Client: My target is a plasmid maintenance system killer protein from Pseudomonadota, and the site is a mostly helical surface with adjoining loops.

Target sequence: MIKTFKNKDLQSLWETGKSKIDSRLQQRIIRRLDTLDAASQVSDINVPGYNFHMLKGFTPNRYTVHINGPWCITFEFKDGHVYHVDLEQYH

My 92-residue starting minibinder: MKELSPEEKNRYYRMAMLFLHGNRSLEEVKRMVEEIMKNALPEEREELKKVKNANELGALIRKAKRESEKSEKGRSFYQRIMQGLARFFKKQ

In silico complex, binder last:
Amino acid sequence: MIKTFKNKDLQSLWETGKSKIDSRLQQRIIRRLDTLDAASQVSDINVPGYNFHMLKGFTPNRYTVHINGPWCITFEFKDGHVYHVDLEQYH
Amino acid sequence: MKELSPEEKNRYYRMAMLFLHGNRSLEEVKRMVEEIMKNALPEEREELKKVKNANELGALIRKAKRESEKSEKGRSFYQRIMQGLARFFKKQ
């Protein structure tokens, strides 16, 4: 289950369905968050098209999934739970 | 109305999430809300009436699932939601 968020607008979208996030991204984000929430183990998040992988240099381990263009969701995973979910832009 | 098992509730939860993620029309979302409201208590109906779209209904159902682990009131509301979803998915 998703336990905590770092991004306030991402948390609002997940918890209320309302957010300032670009409306064109919202459905893609919700689908990825739903995958995170349902995961029993981190490998469950390795979905075709998500470009799931571990980010180097983080303690505890931090992972990413791709949304669209430069946008990614990053998170930590421990014991079937997801923490510090963030919305990040690369490049 | 019969009480749904944990497995049945999980199945209807997943069906609802797949439905709501599928780019549904407001009319389709409204029909799902209407089925849920049939069993709802007055205060629950007021919250359900505020739902405007698929994203908001999805968030409401996810919140109800979380609250079902915290209180008897939350458990009862979630049970009523799942009963409404069961009716929605059986209608064609």

Consultant: All structures and binding effects here are computed, not measured. Binder H21, in helix 1, lies against target I30, R31 and D34. Along helix 4, binder N55, E56, A59, R62 and R66 run from target G17 past W14 to M1. Each binder mutant is compared with the parent sequence, the best design so far.

Client: Does binding improve with N to T at position 55, E to V at 56, A to L at 59 and E to M at 69?

Consultant: No, predicted binding declines sharply, with no reliable placement on the target. Losing binder N55's hydrogen bonds to target Q26 and Q27 may contribute.

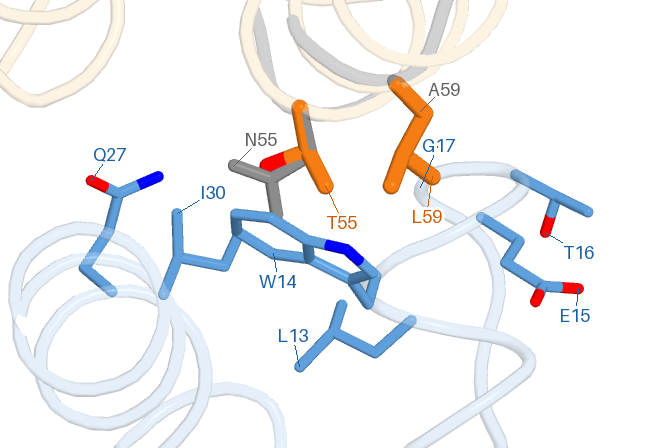
Binder T55 and L59 overlaid near target G17 and Q27, with old side chains gray, new ones orange and target residues blue. Only one of the repeated predictions is pictured each time, with dashes for its possible hydrogen bonds; the text goes by what most predictions agree on, which may be fewer bonds.

Client: Do A to R at position 59 and R to E at 62 weaken or strengthen the association?

Consultant: They greatly weaken it in the prediction, leaving the pose uncertain. Binder R62 hydrogen-bonds to target W14's backbone, and glutamate cannot replace it as a donor. Arginine might also crowd target T16.

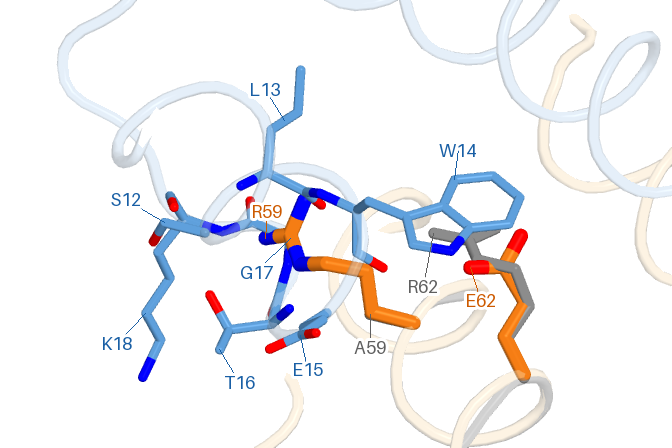
Binder R59 and E62 overlaid near target W14 and T16.

Client: Would you keep L to Y at position 20, N to D at 55, E to N at 56 and E to D at 69?

Consultant: Drop them; predicted binding suffers badly. In the parent sequence, binder N55 and E56 both touch target G17, but the mutant has no dependable pose to compare.

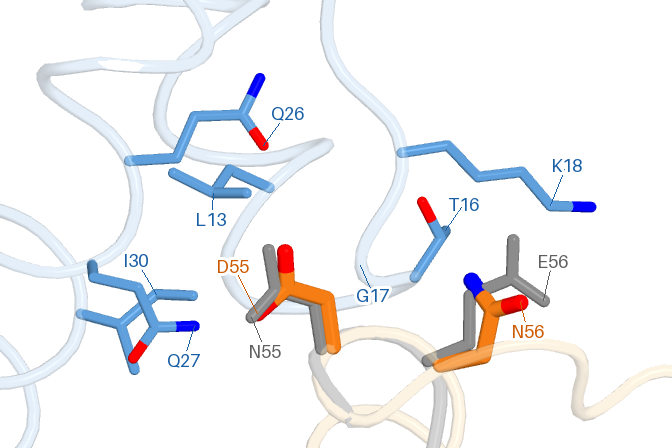
Binder D55 and N56 overlaid near target G17, K18 and Q27.

Client: Do M to Y at position 17, N to Q at 55, A to L at 59 and S to E at 76 improve binding, or are they a liability?

Consultant: They're a large predicted liability, with no clear docking. Binder M17 only grazes target D34, and a rigid ring may fit poorly there, though no mutation is isolated.

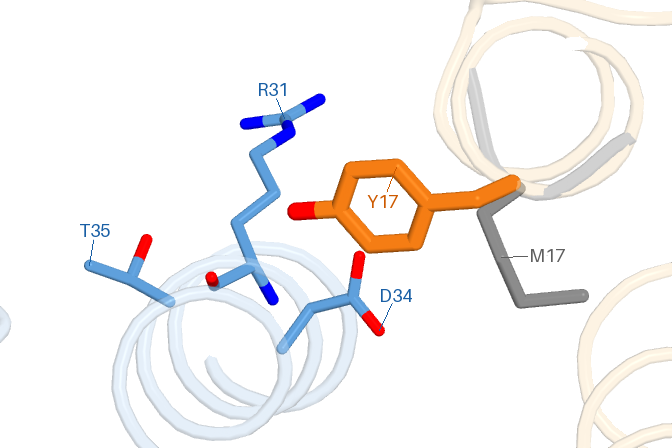
Binder Y17 overlaid near target R31 and D34.

Client: Is binding better with M to Y at position 17, H to N at 21, R to V at 62 and R to Y at 66?

Consultant: No, predicted binding falls steeply, and new contacts are unresolved. Shortening binder H21 and R62 could cost their packing against target I30 and W14, respectively.

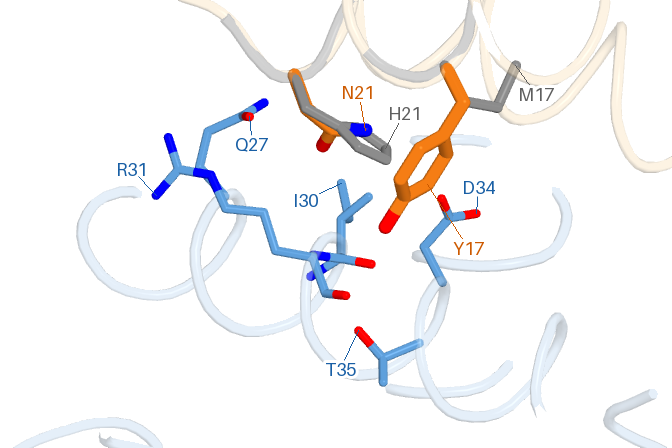
Binder N21 and Y17 overlaid near target I30, R31 and D34.

Client: Is the association weaker or stronger with Y to R at position 13, M to F at 17, R to E at 62 and R to K at 66?

Consultant: Much weaker, as modelled, with no settled pose. Glutamate again replaces the arginine against target W14, and nearby target D34 might repel it.

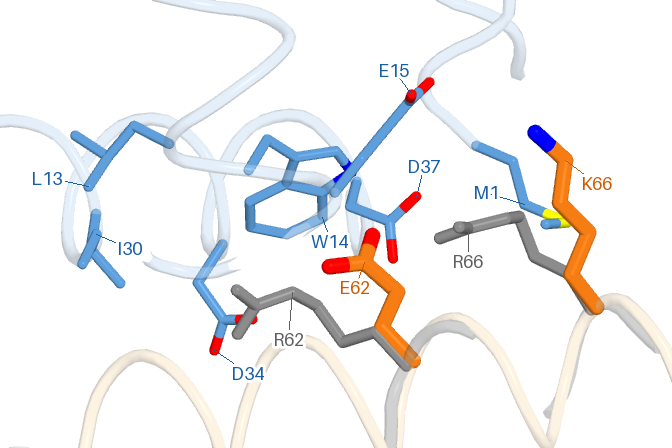
Binder E62 and K66 overlaid near target M1, W14 and D34.

Client: Should I keep E to Q at position 56, A to L at 59, R to L at 62 and R to E at 66?

Consultant: Drop them; expected binding suffers heavily, and the placement is unclear. Both binder arginines touching target W14 and M1 go, perhaps removing useful positive charge.

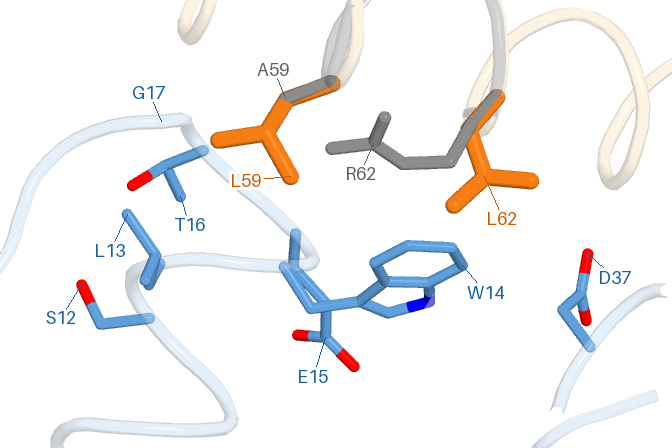
Binder L62 and L59 overlaid near target W14 and T16.

Client: Are M to R at position 17, L to F at 20, R to Y at 62 and R to E at 66 an improvement or a liability?

Consultant: A severe predicted liability, without a trustworthy pose. The same arginines go, but helix 1 also changes beside target Q27 and D34, so the cause stays open.

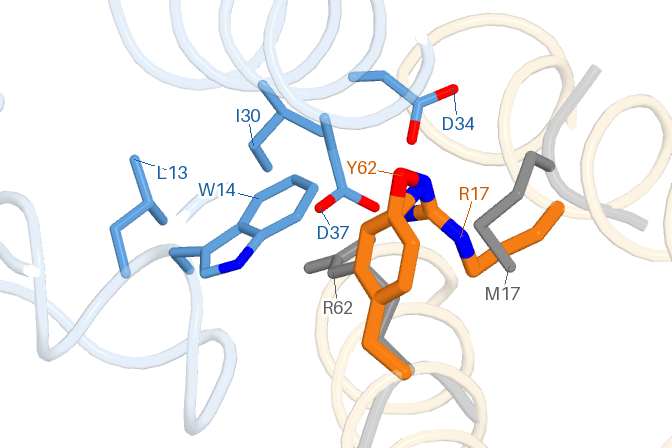
Binder Y62 and R17 overlaid near target W14 and D34.

Client: Does binding improve with A to S at position 54 and A to L at 59?

Consultant: No, predicted binding is on a par, so the starting design remains the parent sequence. Binder S54 makes no lasting contact, while L59 reaches target G17 as well as T16. Helix 1 gains contacts with target D37 and A38, perhaps offset by binder N55 losing several of its own.

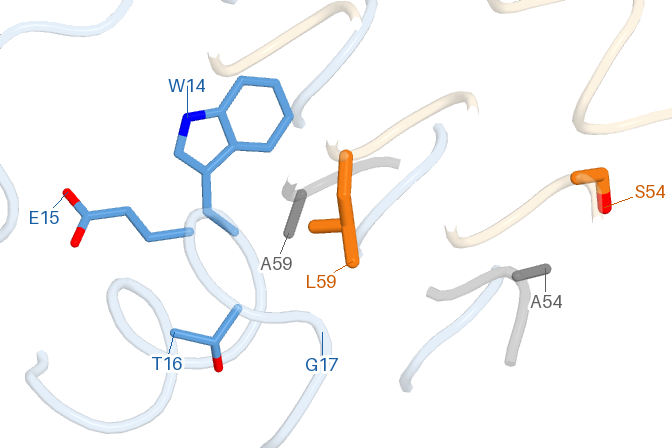
Binder L59 and S54, with target T16 and G17.

Client: Do N to K at position 55 and A to L at 59 weaken or strengthen the association?

Consultant: They strengthen it in the prediction, and this mutant becomes the parent sequence. Binder K55 hydrogen-bonds to target G17's backbone instead of Q26 and Q27, and binder L59 covers target T16 and G17. Binder N10 and Y13 gain hydrogen bonds, while E56 loses its contacts and R62 its bond to target W14. Since the previous mutant also has leucine, lysine's longer reach plausibly makes the difference.

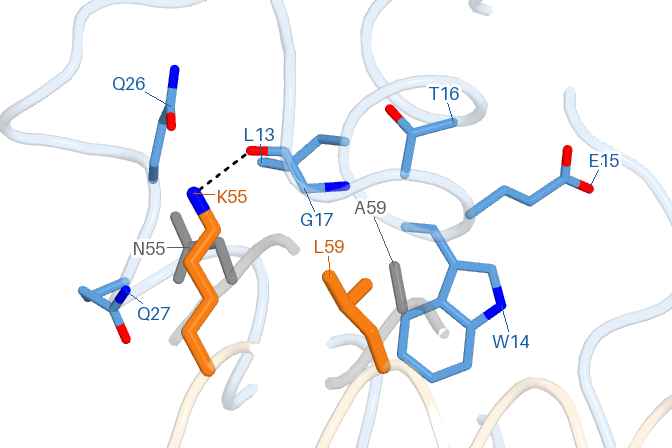
Binder K55 and L59 near target T16, G17 and Q27.

Client: Would you keep K to N at position 55 and E to D at 56?

Consultant: Drop them; predicted binding suffers. Asparagine loses the bond to target G17 and merely brushes Q27. Binder position 56 has no stable contact either way, which points to the lost lysine.

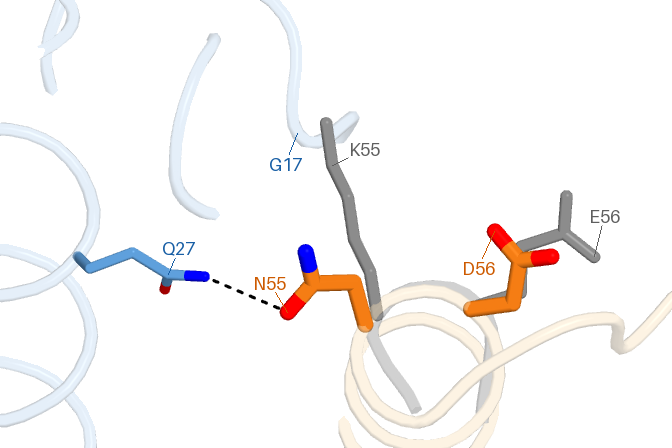
Binder N55 and D56, with target G17 and Q27.

Client: Do L to K at position 26 and K to R at 65 help or hurt?

Consultant: Neither; they're predicted to be neutral and aren't carried forward. Binder position 26 is off the interface, and arginine preserves lysine's salt bridge and backbone hydrogen bond with target D37.

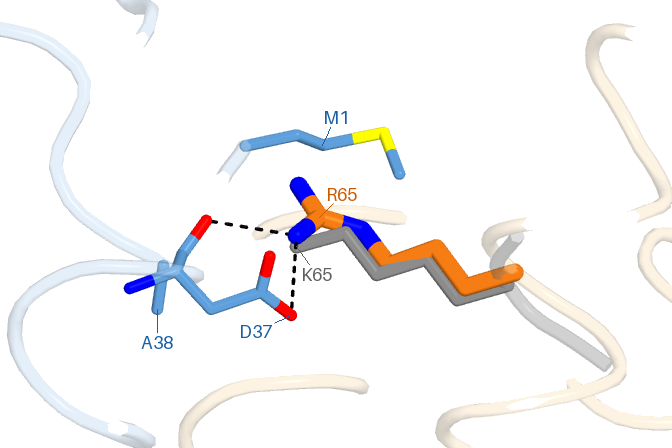
Binder R65 near target M1 and D37.

Client: Is binding improved by N to S at position 10, H to Y at 21, L to Y at 59 and R to T at 66?

Consultant: No, computed binding declines greatly, with no convincing pose. Binder N10 hydrogen-bonds to target A38 and S40, and binder H21 to target D34. Serine may be too short and tyrosine too bulky to substitute.

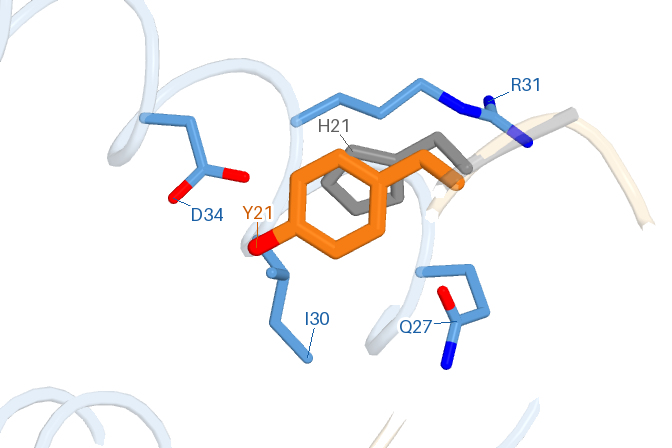
Binder Y21 overlaid near target I30, R31 and D34.

Client: Do R to H at position 66 and E to V at 69 weaken or strengthen the association?

Consultant: They weaken it markedly, as modelled. Binder H66 no longer reaches target E15, and binder V69 still touches target M1 but loses the salt bridge with K3. Long, charged side chains seem to suit this end.

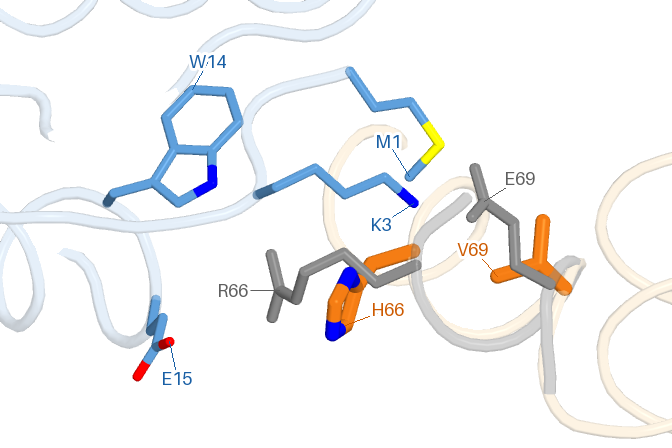
Binder H66 and V69 near target M1, K3 and E15.

Client: Would you keep R to E at position 11, A to G at 16, V to A at 33 and K to R at 65?

Consultant: Keep them; predicted binding improves, making this the parent sequence. The first three positions have no persistent target contact, and binder R65 holds target D37 much as lysine does. The contacts don't explain the gain.

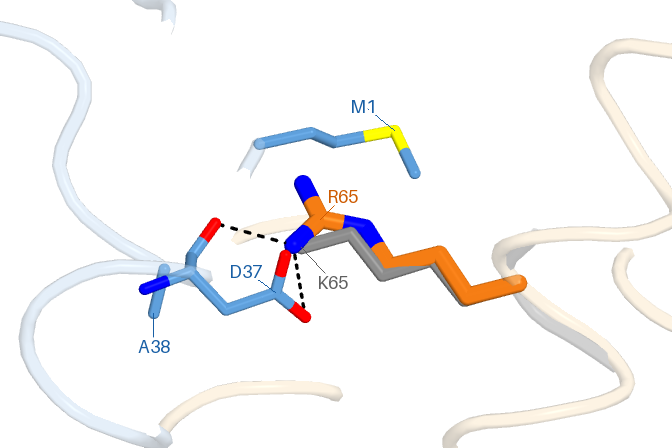
Binder R65 near target M1, D37 and A38.

Client: Are G to A at position 16, N to S at 23, L to E at 26 and G to A at 58 an improvement or a liability?

Consultant: A major predicted liability. None steadily touches the target, yet binder H21 and R66 lose packing against target D34 and E15, respectively. Replacing the glycines might shift the helices.

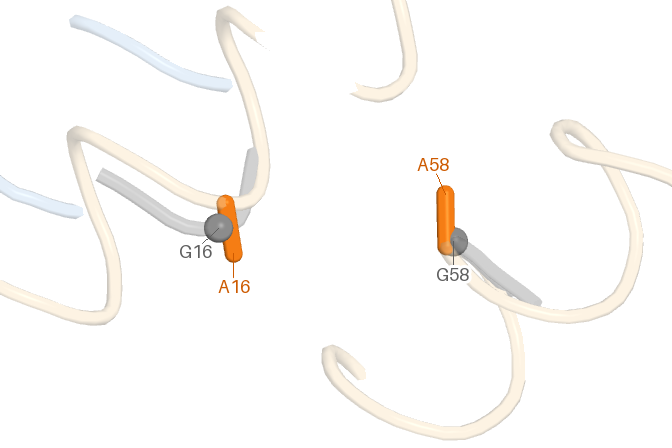
Binder A16 and A58, with no target residue close enough to draw.

Client: Does binding improve with M to F at position 17 and K to A at 30?

Consultant: No, predicted binding drops sharply. Binder F17 rests against target D34 as methionine does, and position 30 is off the interface, so the contacts offer no explanation.

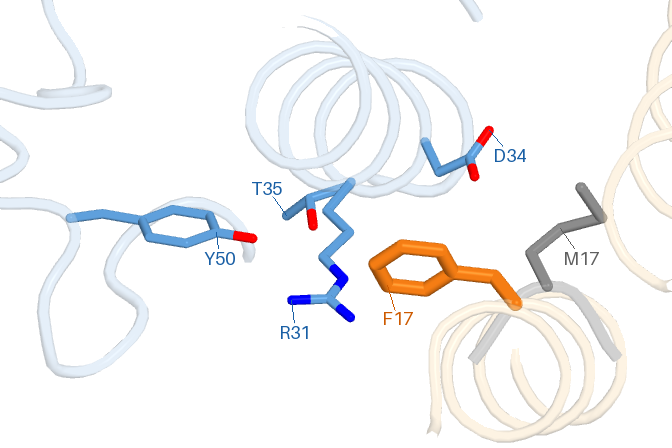
Binder F17 near target R31, D34 and Y50.

Client: Do H to Q at position 21, K to H at 55, R to K at 66 and E to M at 69 weaken or strengthen the association?

Consultant: They're predicted to weaken it greatly, leaving no reliable pose. The hydrogen bonds to target D34 and G17 are at risk, and methionine cannot form the salt bridge with target K3.

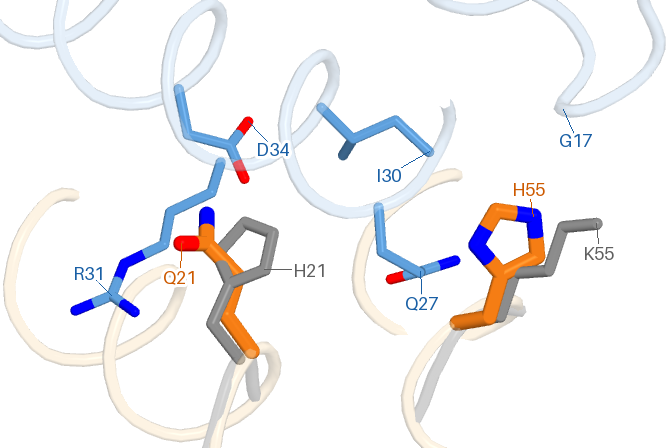
Binder Q21 and H55 overlaid near target G17 and D34.

Client: Which design is best overall?

Consultant: The one carrying E11, G16, A33, K55, L59 and R65, with a confident interface and far better predicted binding than the start: MKELSPEEKNEYYRMGMLFLHGNRSLEEVKRMAEEIMKNALPEEREELKKVKNAKELGLLIRKARRESEKSEKGRSFYQRIMQGLARFFKKQ

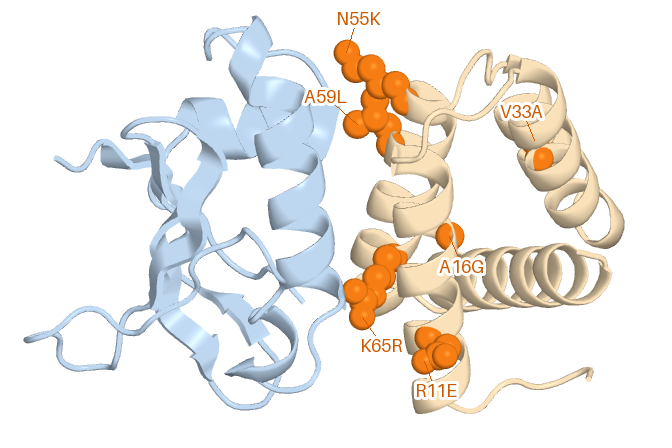
The final complex, with the target pale blue, the binder pale orange and side chains differing from the start as orange spheres.

Client: What does this target want from a binder?

Consultant: The predictions favor two contacting helices. On binder helix 1, polar N10 bonds to target A38 and S40, while the ring-bearing binder Y13 and H21 bond to target D37 and D34. Binder R14 and M17 add packing.

On helix 4, they favor lysine at 55 reaching target G17's backbone, with leucine at 59 beside it. Arginines at 62, 65 and 66 meet acidic target D34, D37 and E15, and glutamate at 69 pairs with target K3.

They disfavor replacing binder H21, R62, R66 or E69, or putting an aromatic ring at 17, although each warning comes from combined mutations. Positions outside the interface also deserve care, since changing them can greatly reduce predicted binding.